# A nanobody against the loops and strands of a YjfA family protein

An aspartate on a loop, just after a cysteine, was the landmark of this site on a YjfA family protein from Bacillales. The starting nanobody, a VHH, set its CDR2 against that residue, while CDR1 and CDR3 lay across the neighbouring strands. Every structure and binding outcome here came from computation, not experiment.

Target sequence: MSSIIVTFGLWNNQVYAESHSYDGKSPYYNGCANSAVTKDKKWIDSVSYVELKFSTTCKTAWAKVTITQPAIYNHEADARIVRETDGKAYTCDSPEGNGVVNKGQTSCYTPMVYDFDPRRAQAQGIHAIPNSDAYNKAVTIWY

Starting nanobody: DVQLQASGGGSVQAGGSLRLSCVASQNIDYVFFQGWYRQVPGSQRERVALISHGRADFAGSVEGRFTISRDNAKNSIYLQMNNLKPEDSAVYYCRALYDGSYWGQGTQVTVSS

Predicted starting complex, target first:
Amino acid sequence: MSSIIVTFGLWNNQVYAESHSYDGKSPYYNGCANSAVTKDKKWIDSVSYVELKFSTTCKTAWAKVTITQPAIYNHEADARIVRETDGKAYTCDSPEGNGVVNKGQTSCYTPMVYDFDPRRAQAQGIHAIPNSDAYNKAVTIWY
Amino acid sequence: DVQLQASGGGSVQAGGSLRLSCVASQNIDYVFFQGWYRQVPGSQRERVALISHGRADFAGSVEGRFTISRDNAKNSIYLQMNNLKPEDSAVYYCRALYDGSYWGQGTQVTVSS
């Protein structure tokens, strides 16, 4: 009986802490991107990297993936932002992102998650391996 | 871990239709993508269709004949295959990419002349 009570208590606390009105908004909503800083950068391979972006004014995080030359495939690169505390996540192709990296493009960004304490977020990035159905992947720290 | 179950394969005459289903064992919203691949014995697996948040991308050989859709309430994606041709015969696999790559078991599609 006591284990059930403890489980429900922990679950309820996490639910009450999570939602925010900035979740799922473009980084450009309400000027959040004006104070963007990069909290971590990880190379996915020799020609691509993912950044964990953070707005110091809005206390939001998002992911941006960049490749060093224009994409030669549709869906060549993508980014994902994930919040640790509740698992909320977005990709570049989520509403309010700017779309996956398609042929001719060099970058994409995700919508934001609110990332003020006790929350943390991680950026993840993928880049296609030529002539394969596989992708290279990198993940940043949690911030 | 996520398990994917593909179904809906079968035999049809050229010009016919089939609908493939892929059900995930849990909610996989906000993955990088979900999609369908196919493989003929002795060949490399080829990408047929991808879907991410209601956007779709198709191999040129199937564009205009196949459509892909997602039902998040059922944790499912679907491949509607119309005007099937003998060259569409293959084992079809569904895939989800998020913290790793997850593949369903194959489902055979056979299109006879």

Numbering is sequential along each chain, with no antibody scheme applied. All changes were in the nanobody, each made on the running best.

## Around the target's His75 and Asp93

The first design, p.Phe33Glu, replaced a CDR1 ring that rested against target His75 and Tyr135. It was predicted to be neutral and was not kept. The glutamate only grazed Tyr135, while nanobody Tyr30 reached target Ser94, so the ring's contacts seemed replaceable.

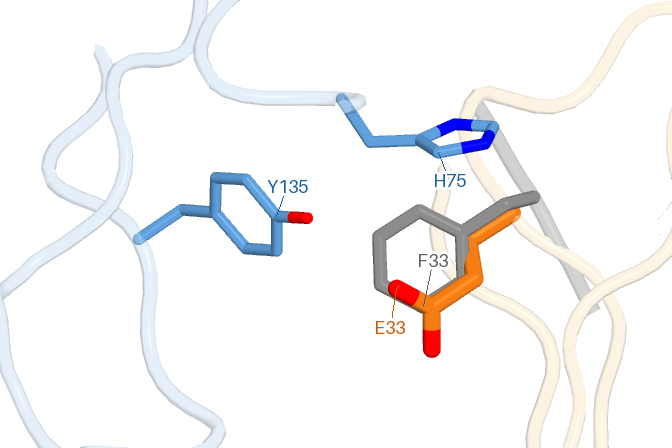
The p.Phe33Glu change, with the old side chain in gray, the new one in orange, and target His75 and Tyr135 in blue. Here and below, any dashes link polar atoms that lie close in one sampled model; the description keeps to bonds found in a majority of the models.

In CDR2, p.Arg55Thr shortened an arginine that lay against target Asp93. This was predicted to improve binding and became the running best. Thr55 hydrogen-bonded to Asp93 through both backbone and side chain. Nanobody Gly54 gained a backbone bond to the same aspartate, Ser52 bonded to target His75, and Tyr98 met target Arg80. A compact hydroxyl side chain probably helped the loop close around the carboxylate.

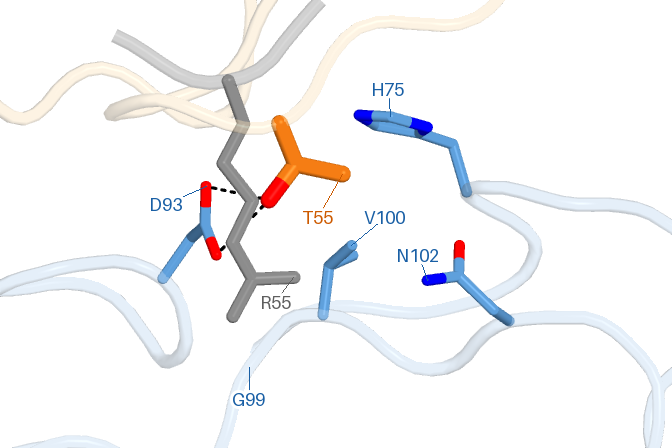
The p.Arg55Thr change beside target His75, Asp93, Gly99, Val100 and Asn102.

## CDR1 and CDR3 along the strands

Next, p.Val31Tyr + p.Tyr98Trp enlarged a CDR1 valine that brushed target Thr91 and the CDR3 tyrosine resting on target Arg80. Predicted binding hardly moved, and neither change was retained. Tyr31 still only skimmed Thr91, and Trp98 made glancing contact with target Arg80 and Lys137. The extra bulk apparently found nothing to fill.

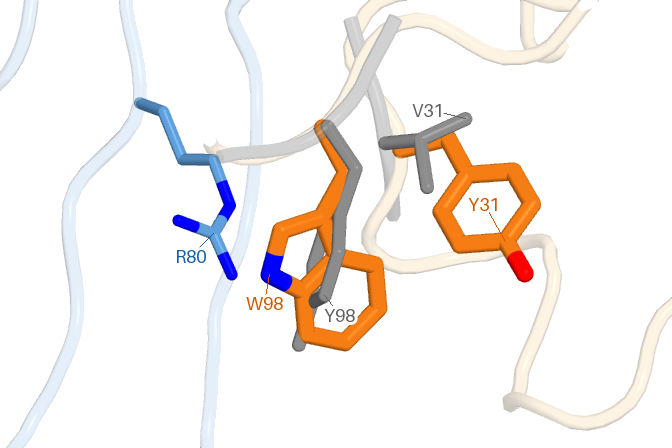
The p.Val31Tyr + p.Tyr98Trp changes with target Arg80.

With p.Asn27Ile, a CDR1 residue lacking any steady target contact became hydrophobic. By the model, this design was no more likely to bind, so Asn27 stayed. The isoleucine found no lasting partner either, although framework Trp103 picked up target Asp133.

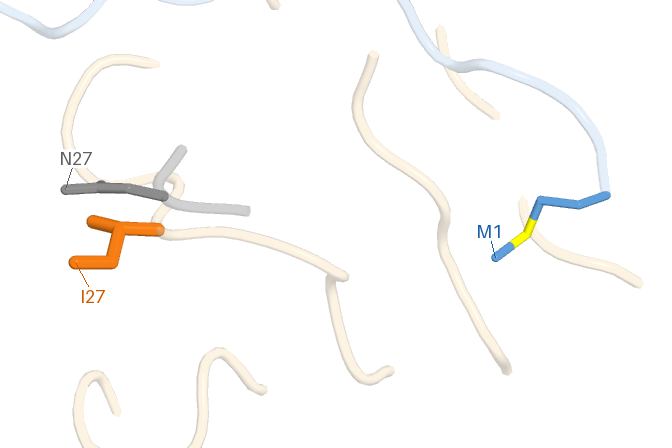
The p.Asn27Ile change with target Met1.

The change p.Asp99Ile fell on a CDR3 residue whose backbone hydrogen-bonded to target Lys137. Its predicted effect was positive, and it was carried forward. Ile99 preserved that bond and added side-chain contact with target Gln124 and Val139. An aliphatic group likely suited the valine's nonpolar surface better than a carboxylate, which is costly to strip of water.

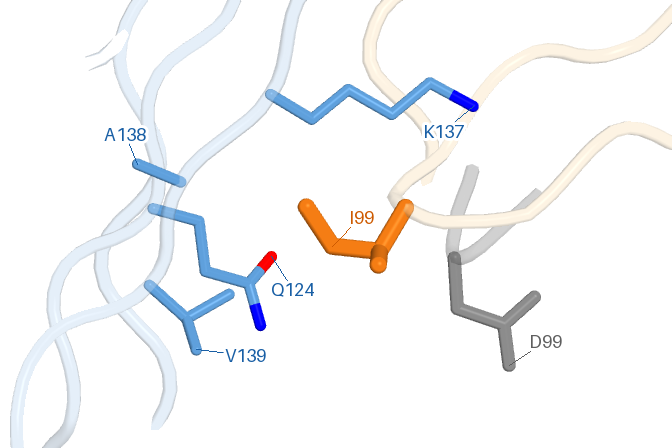
The p.Asp99Ile change against target Gln124, Lys137, Ala138 and Val139.

## From the target's His75 to Arg80 and Ala89

In p.Leu50Ser, a small polar residue replaced the CDR2 leucine that leaned on target His75. The change was predicted to impair binding severely and was dropped. No reliable pose emerged, so the serine's contacts could not be read. The leucine may have supplied nonpolar cover for the histidine, support for CDR2, or both.

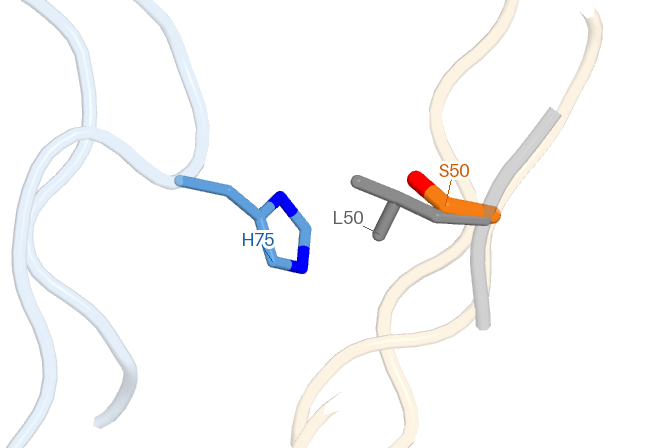
The p.Leu50Ser variant laid onto the earlier design's pose, beside target His75.

The pair p.Tyr30Asn + p.Ser52Gly came next. Nanobody Tyr30 had lain along target Arg80 and bonded to it through its backbone, while Ser52 had hydrogen-bonded to target Asp93. The design was more likely to bind, by the model, and both changes entered the running best. Asn30 kept the backbone bond and touched target Ala89. Gly52 made little contact, but nanobody Thr55 settled against Asp93 and Phe32 reached target Gly125. Smaller residues may have allowed closer seating, though neither change could be credited alone.

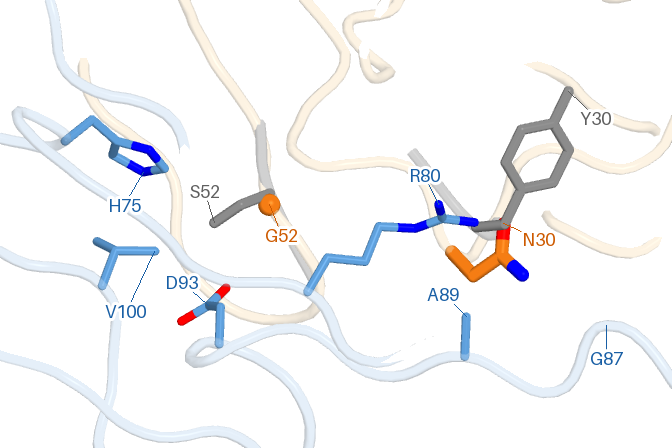
The p.Tyr30Asn + p.Ser52Gly changes among target residues including His75, Arg80, Ala89 and Asp93.

Then p.Asn30Ala trimmed the new asparagine, with its contacts to target Arg80 and Ala89. The prediction was neutral, leaving Asn30 in place. Alanine reproduced both interactions, suggesting that the backbone mattered more here than the amide.

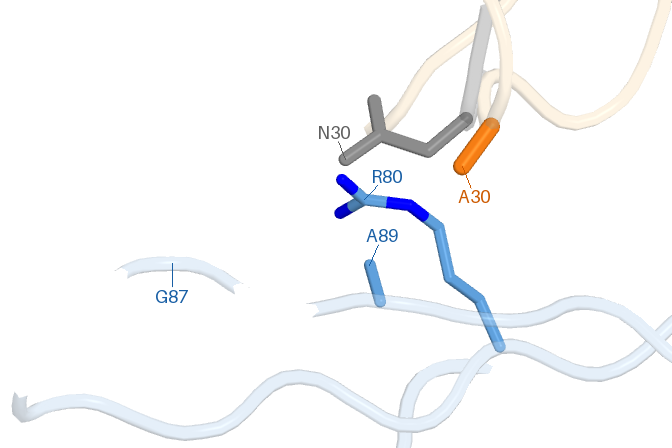
The p.Asn30Ala change near target Arg80, Gly87 and Ala89.

## The strand face and the Asp93 loop

The design p.Phe32Thr + p.His53Thr removed two rings. Nanobody Phe32 had covered target Asp78, Ala79, Arg80, Gln124, Gly125 and Ile126, while His53 had lain along target Asp93, Ser94 and Pro95, with a backbone bond to Asp93. The predicted effect was strongly negative, and the pair was discarded. The nanobody could no longer be placed with confidence. Threonine was plausibly too small to cover the strand face, but the CDR2 change may have contributed.

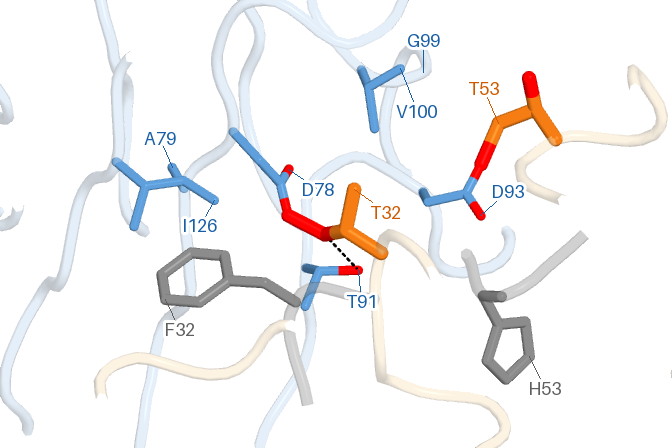
The p.Phe32Thr + p.His53Thr changes with target residues including Asp78, Ala79, Asp93 and Ile126.

In p.Phe32His + p.Ser101Glu, that same phenylalanine became a polar ring, and a CDR3 serine that grazed target Lys137 became acidic. This design was far less likely to bind, by the model, and was set aside. His32 hydrogen-bonded to target Asp78 but lost target Gln124 and Gly125, while Glu101 remained peripheral. A polar bond may have been poor compensation for broad nonpolar contact, although the added charge could not be excluded as a cause.

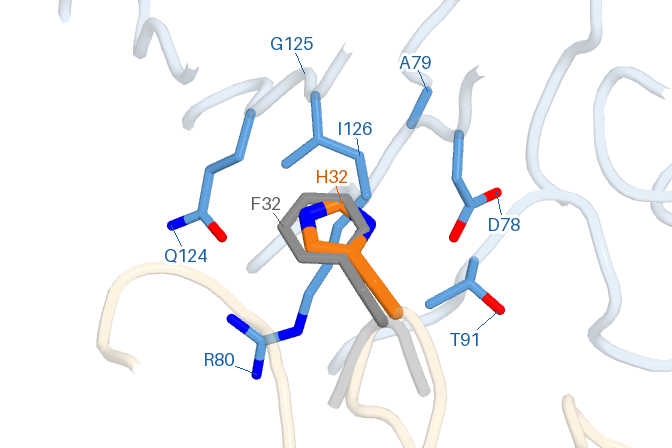
The p.Phe32His change over target residues including Asp78, Arg80, Gln124, Gly125 and Ile126.

The changes p.Val31Pro + p.Gly54Arg involved a valine in faint contact with target Arg80 and Thr91, and a glycine whose backbone bonded to target Asp93. Together they were predicted to be beneficial, giving a new running best. Pro31 stayed marginal. Arg54 retained the bond, stretched along target Asp93, Ser94 and Pro95, and hydrogen-bonded to the target backbone at Asp93, Ser94 and Gly97. A guanidinium group suits exposed loop carbonyls, which offered a likely explanation, though proline may also have stiffened CDR1.

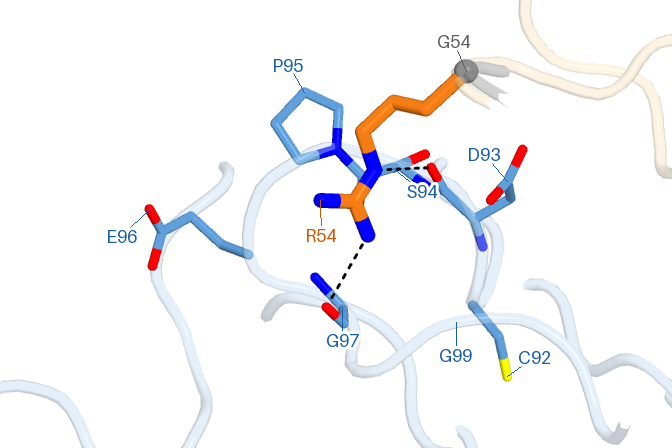
The p.Gly54Arg change along the target loop, including Asp93, Ser94, Pro95 and Gly97.

With p.Thr55Ile + p.Ile99Trp, the threonine bonded to target Asp93 became aliphatic, and the isoleucine against target Gln124 and Val139 became aromatic. The pair was predicted to be highly deleterious and was not adopted. The nanobody took a different pose, with Ile55 lacking a steady partner and Trp99 spread over the target patch previously covered by nanobody Phe32. The lost hydroxyl, competition from the indole, or both could have been responsible. Extensive contact by one residue was evidently no guarantee of a better interface.

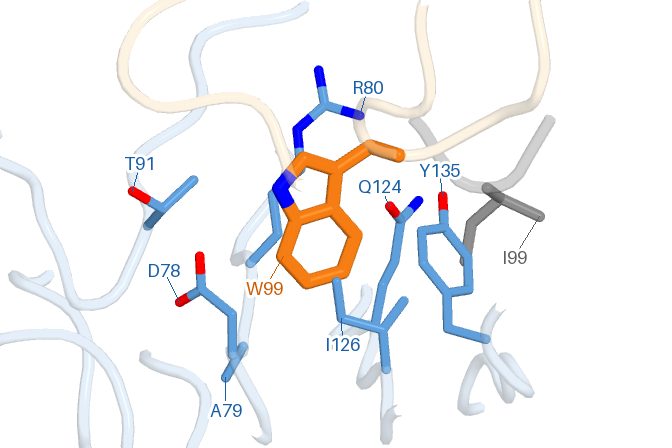
The p.Ile99Trp change with target residues including Asp78, Arg80, Gln124, Ile126 and Tyr135.

The single change p.Phe32Pro again replaced the ring spanning target Asp78 to Arg80 and Gln124 to Ile126. It was predicted to impair binding greatly, so Phe32 remained. No dependable complex was obtained. This isolated position 32 as sensitive, although proline could have acted by distorting the backbone as well as by removing the aromatic surface.

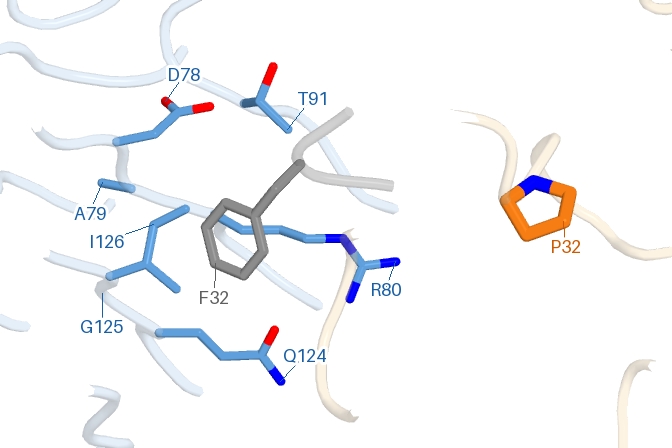
The p.Phe32Pro variant laid onto the earlier design's pose, with target residues including Asp78, Arg80, Gln124 and Ile126.

In p.Ile28Leu + p.His53Glu, a CDR1 residue with no steady partner changed alongside the histidine lying on target Asp93, Ser94 and Pro95. The predicted effect was positive, and both were kept. Leu28 remained uninvolved. Glu53 held the backbone bond to Asp93, stayed against Ser94 and Pro95, and gained a hydrogen bond to Ser94, while nanobody Ile99 closed on target Lys137. A carboxylate accepting a bond from the serine hydroxyl was a plausible source of the gain, but was not tested separately.

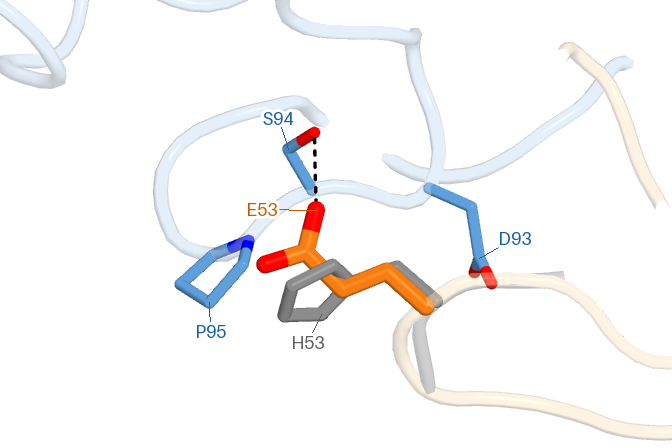
The p.His53Glu change beside target Asp93, Ser94 and Pro95.

## The Tyr135 strand and the Asn74 loop

The design p.Phe33His + p.Leu50Ile altered two nanobody residues touching target His75, the first of which also touched target Tyr135. It was predicted to be neutral, and the running best stood. His33 kept only Tyr135, Ile50 still met His75, and new contacts elsewhere included a bond from framework Arg47 to Tyr135. Set against the serine result, this suggested that position 50 needed aliphatic bulk more than leucine's exact shape.

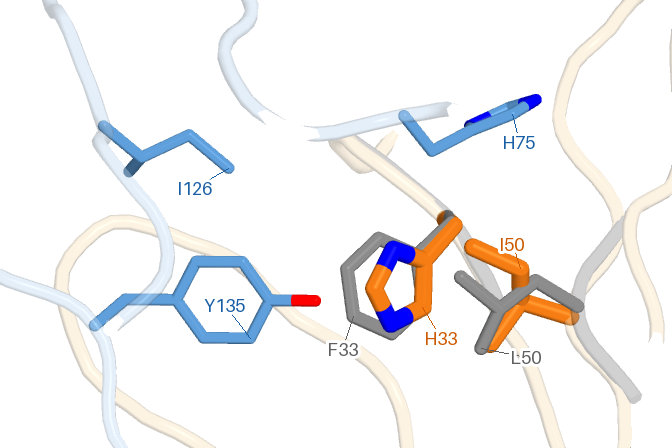
The p.Phe33His + p.Leu50Ile changes near target His75, Ile126 and Tyr135.

In CDR3, p.Leu97Asp put an acid where leucine had rested on target Tyr135. Modelled binding was about the same, and the leucine stayed. Asp97 formed a salt bridge with target Lys137, but that lysine now lay near the like charge of nanobody Arg95 and lost its packing with nanobody Ile99. The gains and losses probably cancelled.

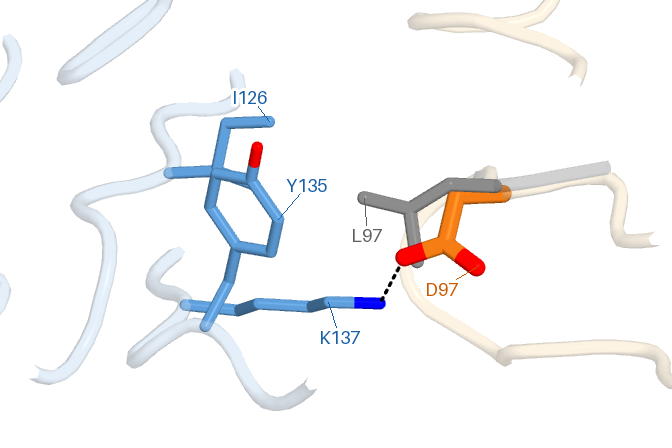
The p.Leu97Asp change with target Ile126, Tyr135 and Lys137.

The change p.Asp57His replaced a CDR2 aspartate hydrogen-bonded to target Asn74. It was predicted neither to improve nor to impair binding and was not taken up. Histidine lay against Asn74 without the bond, which suggested that either kind of contact would serve.

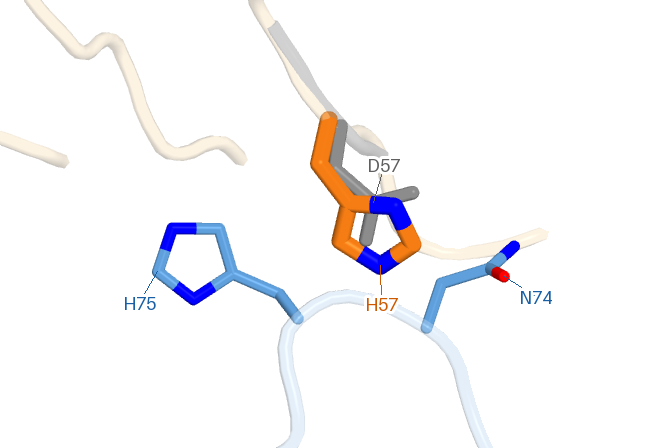
The p.Asp57His change beside target Asn74 and His75.

## Backbone bonds to the target's Arg80 and Lys137

The conservative pair p.Asp29Glu + p.Ile99Leu altered residues whose backbones bonded to target Arg80 and Lys137 respectively, with the isoleucine also resting against target Gln124, Lys137 and Val139. The predicted effect was negligible, and neither change was kept. Both bonds survived, and Leu99 still covered Gln124 and Val139, so a similar aliphatic side chain appeared sufficient.

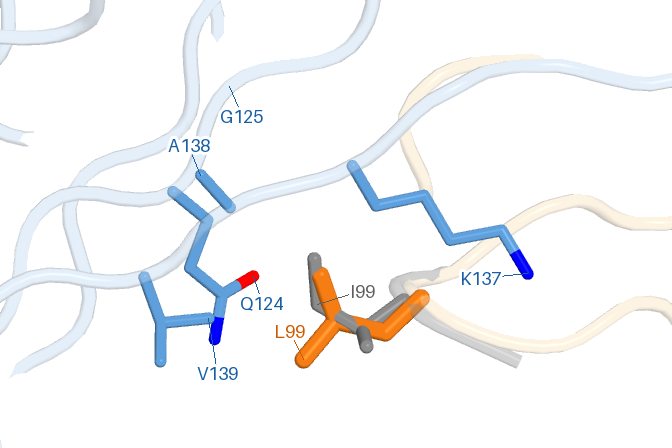
The p.Ile99Leu change against target residues including Gln124, Lys137 and Val139.

## The interface as a whole

The best design overall carried p.Ile28Leu + p.Tyr30Asn + p.Val31Pro + p.Ser52Gly + p.His53Glu + p.Gly54Arg + p.Arg55Thr + p.Asp99Ile. By the model, it was far more likely to bind than the start, and its interface was confidently predicted. The framework also took part, with a salt bridge from Arg45 to target Asp133 and a bond from Arg47 to the backbone of target Asn74.

Final nanobody: DVQLQASGGGSVQAGGSLRLSCVASQNLDNPFFQGWYRQVPGSQRERVALIGERTADFAGSVEGRFTISRDNAKNSIYLQMNNLKPEDSAVYYCRALYIGSYWGQGTQVTVSS

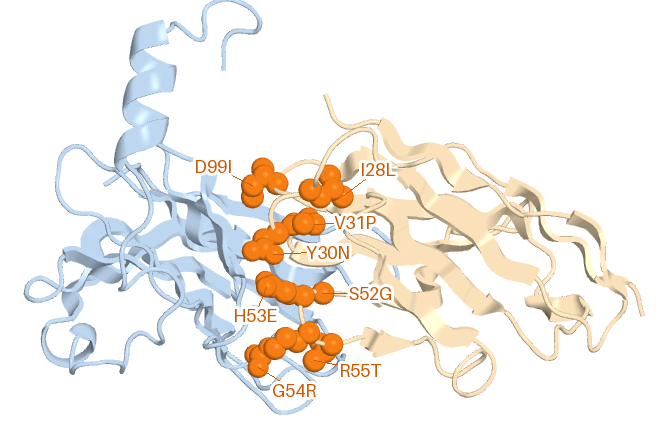
The whole final complex, with the target in pale blue, the nanobody in pale orange, and side chains that differ from the start as orange spheres.

The predictions favored a CDR2 that surrounded target Asp93 with backbone hydrogen bonds from positions 53 to 55. Threonine's small hydroxyl side chain at 55 had the clearest support. Arginine at 54, reaching the target loop's backbone, and glutamate at 53, reaching target Ser94, each arrived with a second change. On the strands, the predictions favored phenylalanine at nanobody position 32 and a medium aliphatic residue at 99 against target Gln124 and Val139. Beside target His75, they favored similar aliphatic bulk at 50.

Nanobody positions 27, 33, 57 and 97 tolerated the replacements tried, and either asparagine or alanine served at 30. The predictions argued against serine at 50 and against giving up the phenylalanine at 32. They also disfavored combining a nonpolar residue at 55 with tryptophan at 99, which shifted the whole pose.